Changing a minibinder against proteasome assembly chaperone 4

The target was proteasome assembly chaperone 4 from Dryophthorinae: MVIKSTNPKIEFVPPETKLHAFFDVISEKKIIFQVIKMQSSVMIFVNNQDVMNCDNIVMAMKTRFSDTPCSTTLMGNLTELVGNNIASRLSKKLEKPVYLSFNLDDDKVLVPLVEERLFQEIQQSPECF

The starting design was this 63-residue minibinder: MTRIERIVERGFEKYKEKYGIDVEKDFTANVFVSFIDFLIREEGLDSGDIEEVVIVLIARKMN

In silico complex, binder last:
């Protein structure tokens, strides 16, 4: 909701789209995170520095029928569920729809650490999500 | 065609003219984010408009 006011009152502006990017070195790989904060949802990209793909996108959101967010693949292969599961957990934490493009191999050591780092960023900079 | 769909199509042309990249053919994470940034700057889109842009981009790739 946008509220206009005149001087001397506080001026309110519409919610901004916020582009946020960060990286970390995890298991000796540079992992790039890109975030598009939108009016009522967020899109997140997770890539290795050497591979900047967008060949799959999943979406997760809470429905009226469950407190656990449902996820679905919008684009890409249906055989990998790592992205779907991460998107569901993100949507639960952020309490809004999440579009996720998770483009790392399913490495049982790397993936949990990458997810942990992403949740740390949400905790430290919640305004960016 | 909606307002946002026209903006996206015009944006594809302007982006290709400026950067030599066909967004729909070279659909990478960097291109996606860069194109969104480009539209914000060139068209003055708000966060609700950008939500619609994201949906339009995904829908065009699904088809």
């Amino acid at each position: 909701m946008v509220i206009k006011s005149t001087n001397p009152k506080i001026e309110f502006v519409p919610p901004e789209t916020k582009l946020h990017a960060f990286f970390d070195v995890i298991s000796e790989k540079k992992i790039i995170f890109q975030v598009i904060k939108m009016q009522s949802s967020v899109m997140i990209f997770v890539n290795n520095q050497d591979v900047m793909n967008c060949d799959n996108i999943v979406m997760a959101m809470k429905t009226r029928f469950s407190d656990t967010p449902c996820s679905t693949t919008l684009m890409g292969n249906l055989t990998e569920l790592v992205g779907n599961n991460i998107a569901s957990r993100l949507s639960k934490k952020l309490e809004k729809p999440v579009y996720l493009s998770f483009n790392l191999d399913d490495d049982k050591v790397l993936v949990p650490l990458v997810e942990e780092r992403l949740f740390q960023e949400i905790q430290q900079s919640p305004e960016c999500f | 065609m909606t307002r946002i769909e026209r903006i996206v199509e015009r944006g594809f042309e302007k982006y290709k003219e400026k950067y030599g990249i066909d967004v729909e053919k070279d659909f990478t994470a960097n291109v996606f984010v860069s194109f969104i940034d480009f539209l914000i700057r060139e068209e003055g889109l708000d966060s609700g408009d950008i939500e619609e842009v994201v949906i339009v981009l995904i829908a065009r790739k699904m088809n």

The site was a largely hydrophobic set of target strands, bordered by loops. The binder's second helix lay against target Leu19, Ile36, Met43 and Phe45, while its third ran from the target's Met38 to Ser41 loop across to Leu74 and Met75. Every structure and binding outcome here came from computation, with no experiment behind it. Each mutant was compared with the best design so far, which we will call the reference.

The first mutant carried T28F and E51N, and its predicted binding was far worse than the reference's. Binder Thr28 had only grazed target Met52 and Cys54, but Glu51, on the third helix, had hydrogen bonded to target Ser40 and Ser41. A shorter, neutral asparagine might not sustain those bonds, though with no reliable pose for the mutant, that remained a guess.

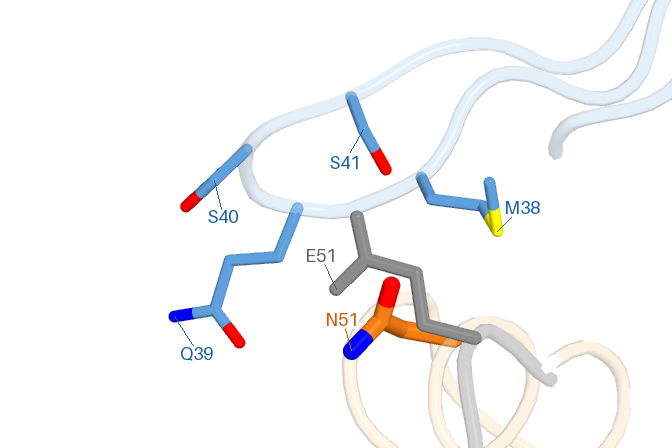
E51N beside target Met38 to Ser41, with the old side chain gray, the new one orange and target residues blue. Here and below, any dashes link polar atoms that lie close in one sampled model; a bond that most other predictions lack is treated as absent in the text.

A29L with F32L, both on the second helix, was expected to weaken the complex greatly. Binder Leu29 reached target Gln34 but lacked alanine's backbone hydrogen bond to target Met52. Binder Phe32 had rested on target Ile36, Met43 and Phe45, whereas leucine hardly reached Phe45. Losing either that bond or the ring's broad hydrophobic surface could have been costly.

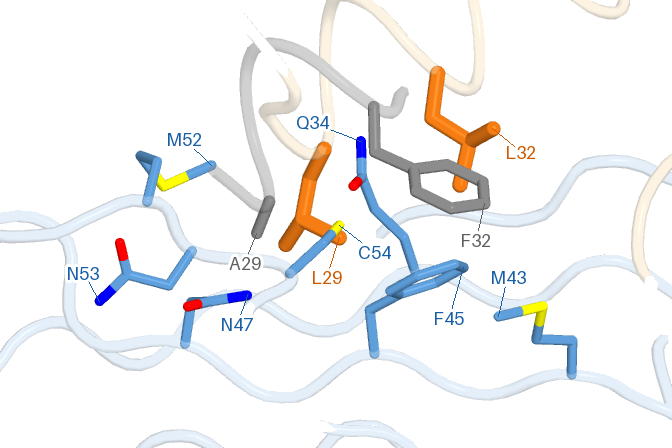
A29L and F32L near target Gln34, Met43, Phe45 and Met52.

With M1P and K61Q in place, the target was engaged better in the prediction, and this mutant became the reference. Binder residue 1 had no lasting target contact in either form, and Gln61, late in the third helix, lay against target Met75 as lysine had. A neutral side chain may suit that greasy neighbor, but the contacts did not explain the gain.

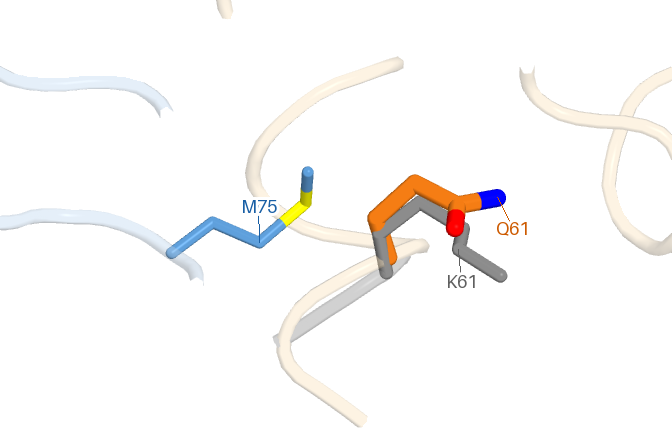
K61Q beside target Met75.

The mutant with A29M and N30M was classed as reducing predicted affinity. Binder Met29 kept the backbone bond to target Met52 and spread onto target Ile32, Gln34 and Asn47, while Met30 touched Met52 as asparagine had. Wider contact at the start of the second helix thus brought no benefit, for reasons that were unclear.

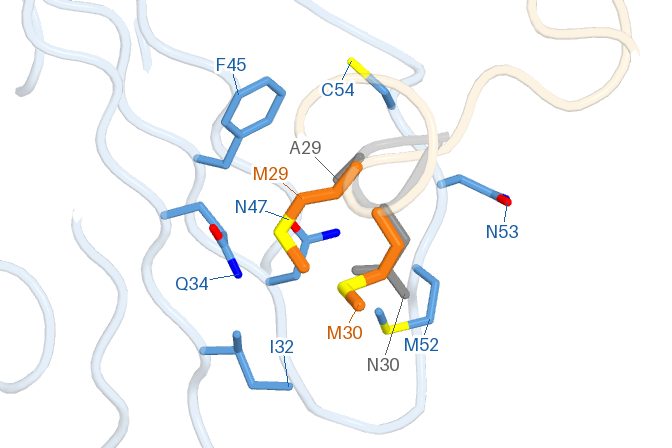
A29M and N30M near target Ile32, Gln34, Phe45, Asn47 and Met52.

Predicted binding after F27Y and E51D was far worse than the reference's. In the binder's loop, Tyr27 kept phenylalanine's contact with target Met75 but lost Cys54. Binder Asp51 still hydrogen bonded to the target's serine loop, now including the Gln39 backbone, but no longer packed against Ser40. Either the added hydroxyl or the shortened acid may have disturbed the fit.

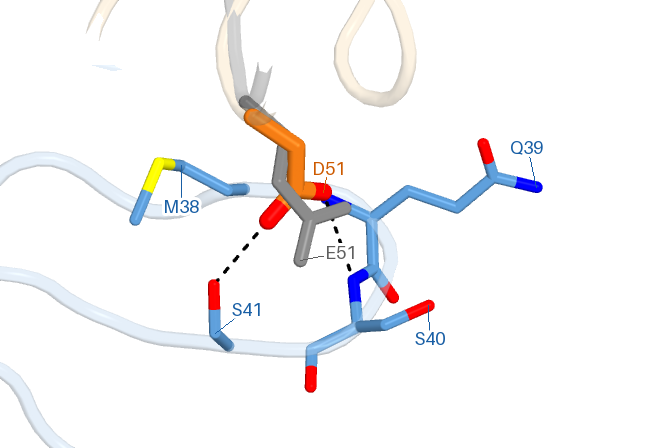
E51D beside target Met38, Gln39, Ser40 and Ser41.

G48R with E51I was expected to weaken the complex severely. Binder Gly48 had made a backbone hydrogen bond to target Gln39, whereas arginine found no steady partner. Binder Ile51, whose side chain cannot hydrogen bond, lay against target Met38 and Tyr99, and the binder adopted a different pose. This suggested that the loop's polar contacts helped to position it.

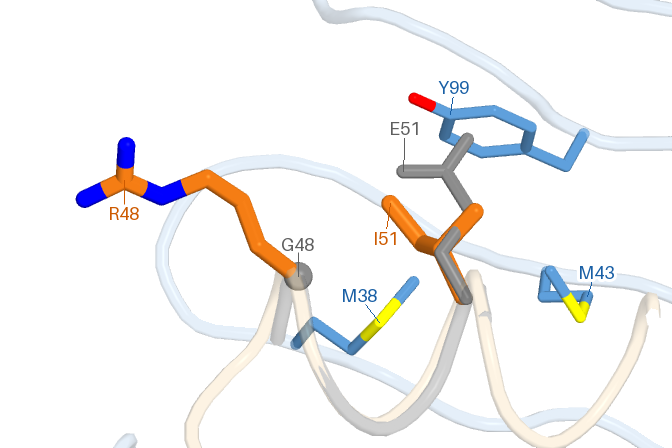
G48R and E51I near target Met38, Met43 and Tyr99, with the old binder laid onto the new pose.

With F32K and I50E in place, the modelled target was engaged far less well, and no dependable pose emerged. Binder Phe32 had covered the hydrophobic strands, and Ile50, on the third helix, had rested against target Lys18 and Met38. Burying charge at either position would probably be expensive, even with a lysine near the new glutamate.

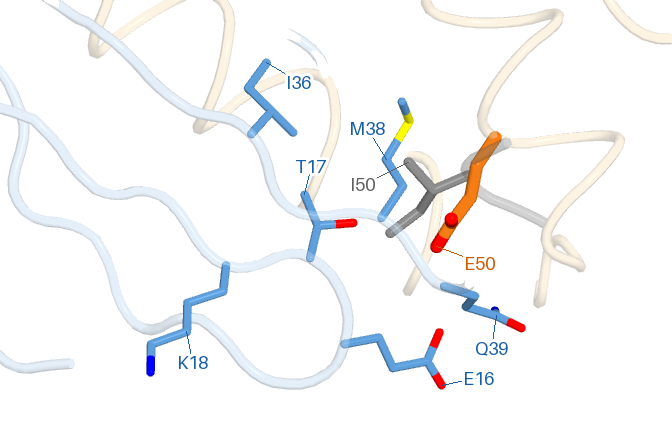
I50E near target Lys18, Ile36, Met38 and Gln39.

V33F with D46M was classed as roughly neutral for predicted affinity, and the reference stayed. On the second helix, binder Val33 had touched target Gln34 and Phe45; phenylalanine kept Gln34 and traded Phe45 for Leu19, Ala21, Val35 and Ile36. In the following loop, Met46 lost aspartate's faint contact with target Lys18. Binder Ser47 also let go of target Met38 and Gln39, so gains and losses may have cancelled.

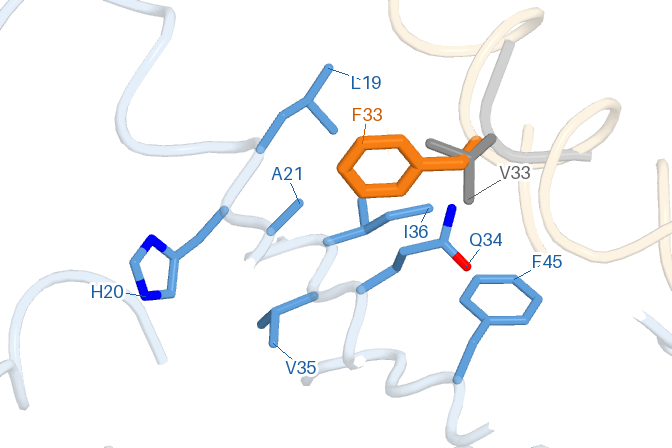
V33F among target Leu19, Ala21, Gln34, Val35, Ile36 and Phe45.

Binding after G48L and E51L was predicted to be far worse than the reference's, with no trustworthy pose. Binder Gly48 and Glu51 had both hydrogen bonded to the target's Gln39 to Ser41 stretch, and leucines offered that polar loop only hydrocarbon side chains. Every replacement of Glu51 had fared badly, although always alongside another change.

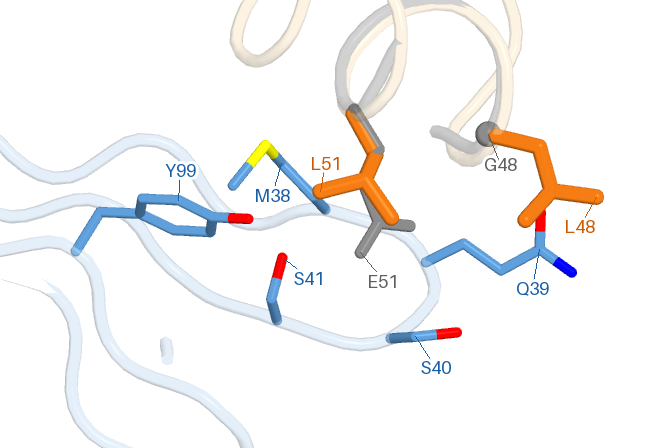
G48L and E51L near target Met38 to Ser41 and Tyr99, with the mutant laid onto the earlier design's pose.

T28Q with M62R was expected to strengthen the complex, and both were carried into the new reference. Binder Gln28, like threonine, only brushed target Met52 to Cys54. Near the binder's end, Arg62 kept methionine's packing against target Leu74 and added a hydrogen bond to its backbone. Arginine's long stem and polar tip suit both jobs, making it a plausible contributor, though it was never tested alone. Binder Val54 also gained contact with target Met43.

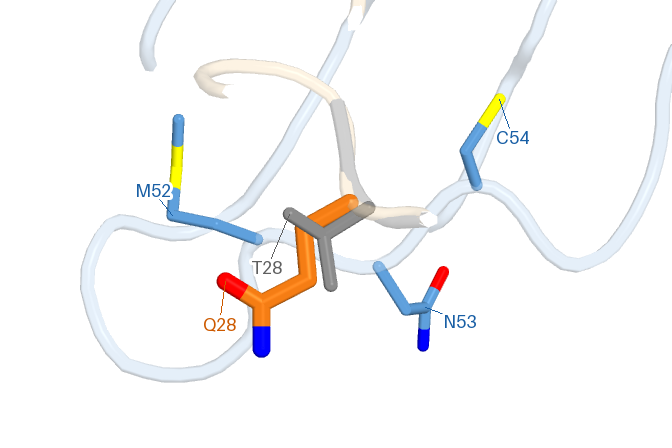
T28Q beside target Met52, Asn53 and Cys54.

With Q28L and Q61Y in place, predicted engagement of the target was far poorer. Binder Leu28 still skimmed the same target loop, and Tyr61 still lay against target Met75, although binder Ser47 lost target Thr17. Both changes replaced glutamine with something more hydrophobic, but the contacts hardly accounted for so large a drop.

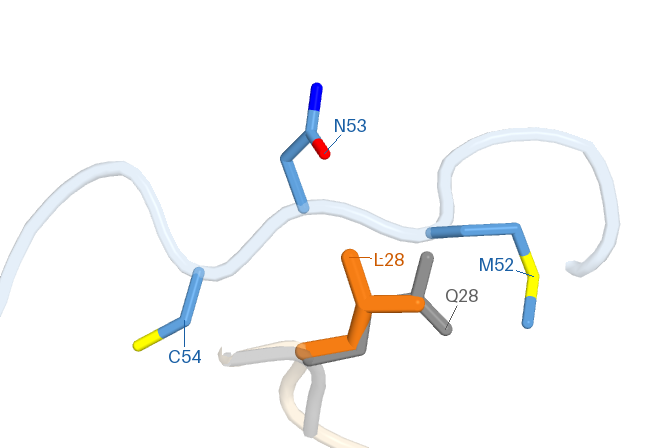
Q28L beside target Met52, Asn53 and Cys54.

F27E, made alone, was classed as sharply reducing predicted affinity. Binder Glu27 formed a backbone hydrogen bond with target Cys54 but gave up the ring's packing against Cys54 and Met75, and binder Phe32 lost target Ile36. New contacts with target Lys18 and Leu19 did not compensate. Those sulfur-bearing neighbors evidently favored a nonpolar partner at binder position 27.

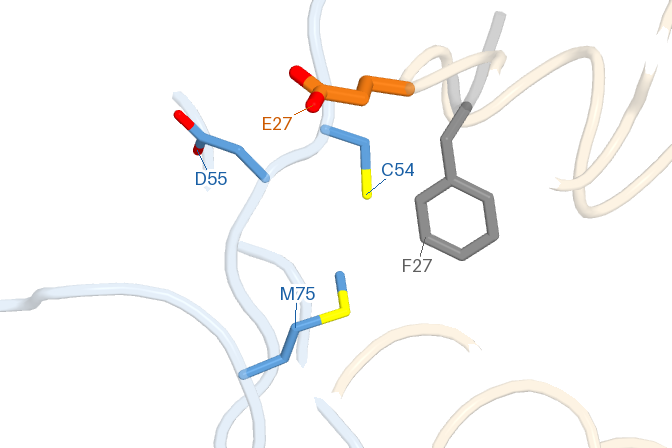
F27E near target Cys54, Asp55 and Met75.

Computed binding after Q28W was worse than the reference's. Binder Trp28 settled against target Met52, where glutamine had merely skirted the loop. Firmer contact did not help, and this edge position perhaps preferred a modest polar side chain to a bulky hydrophobic one.

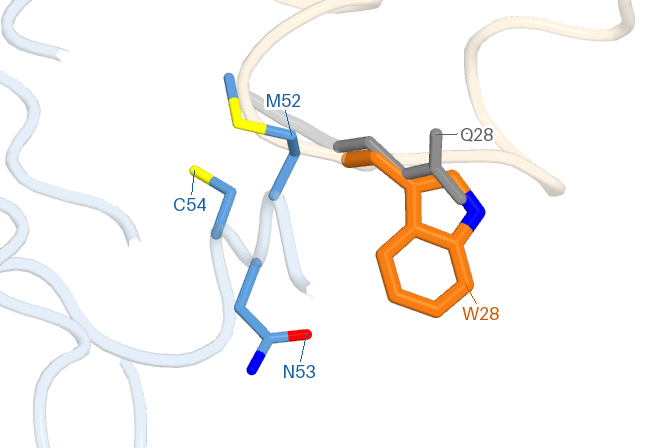
Q28W beside target Met52, Asn53 and Cys54.

F27D was expected to weaken the complex greatly. Like glutamate, binder Asp27 bonded backbone to backbone with target Cys54 and lost the ring's packing. It also sat near the like charge of target Asp55. Repulsion may have added to the cost, but lost hydrophobic contact was the explanation common to both acids.

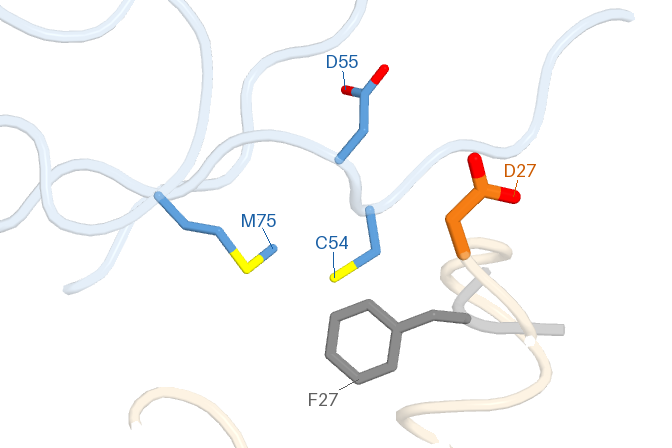
F27D near target Cys54, Asp55 and Met75.

With V53A in place, the target was predicted to be engaged better, and this mutant became the reference. Neither valine nor alanine at this third-helix position steadily touched the target. Elsewhere, binder Ile40 gained target Lys18 and Leu19, and binder Leu45 made a backbone hydrogen bond to Lys18, while contacts with target Thr17, Gln39 and Met43 were trimmed. The effect was presumably indirect: alanine favors helices, and its small size may have let the binder settle differently.

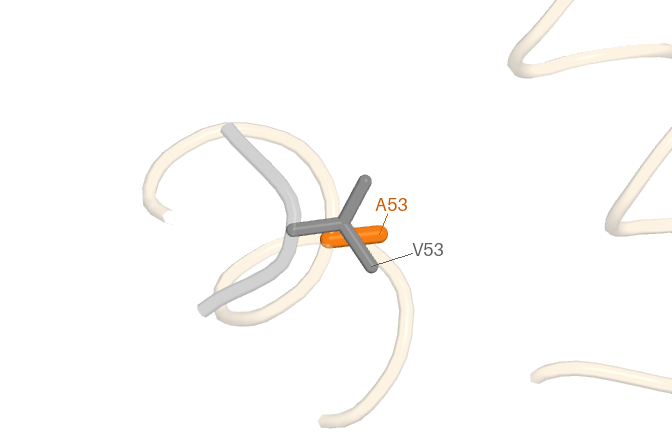
V53A, with no target residue close enough to be drawn.

S47P with I55S was classed as lowering predicted affinity. At the start of the third helix, binder Ser47 had packed against target Met38 and Gln39 and bonded to the Gln39 backbone. Proline, which has no backbone hydrogen to donate, touched target Lys18 instead. Binder residue 55 grazed target Tyr99 in either form, so the lost bond seemed the likelier cause, though binder Ile40 also left target Lys18 and Leu19.

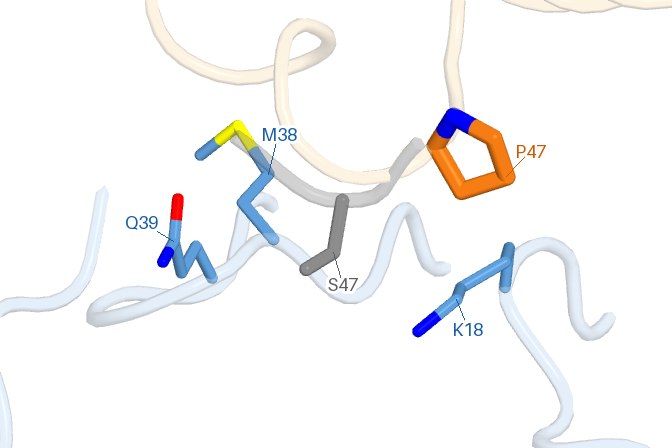
S47P near target Lys18, Met38 and Gln39.

Predicted binding after I55Y and Q61V was worse than the reference's. Binder Tyr55 lost isoleucine's light touch on target Tyr99, and Val61 scarcely reached target Met75. Binder Arg62 shifted its packing from target Leu74 to Met75. Valine, short and poorly suited to helices, may have loosened this end of the interface.

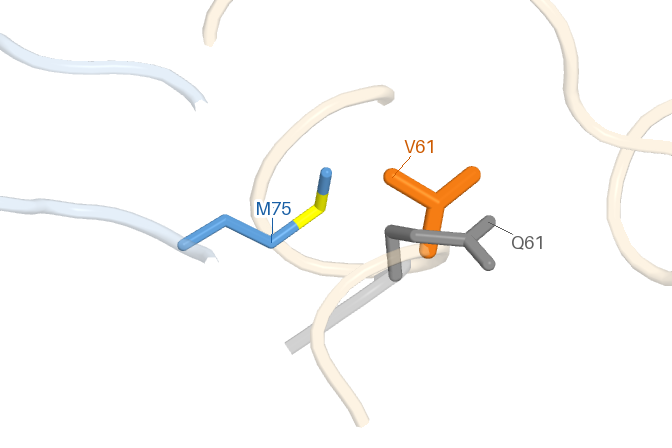
Q61V beside target Met75.

The best design overall was therefore the V53A mutant, which also carried M1P, T28Q, K61Q and M62R. It was predicted to bind far better than the start, with a confidently modelled interface: PTRIERIVERGFEKYKEKYGIDVEKDFQANVFVSFIDFLIREEGLDSGDIEEAVIVLIARQRN

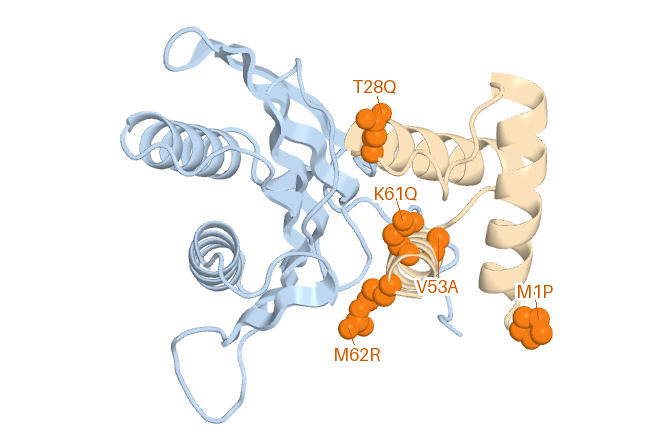
The whole final complex, with the target pale blue, the binder pale orange and side chains that differ from the start as orange spheres.

So what did this target want? The predictions favored a hydrophobic center, with binder Phe27 against target Cys54 and Met75, Phe32 on target Ile36, Met43 and Phe45, and binder Ile50, Val54 and Ile58 along the third helix. Around it they favored hydrogen bonds, from binder Ala29 to target Met52, Ser47 to target Gln39, Glu51 to target Ser40 and Ser41, and Arg62 to target Leu74. The preferred design also had glutamines at binder positions 28 and 61 and a small alanine at 53, away from the target.

The clearest things to avoid were acids at binder position 27 and tryptophan at 28. On the weaker evidence of paired changes, the predictions also disfavored charges at 32 and 50, bulk at 29 and 48, proline at 47 and shorter or nonpolar replacements for Glu51. Simply adding contact with a larger side chain was no dependable route to better predicted binding.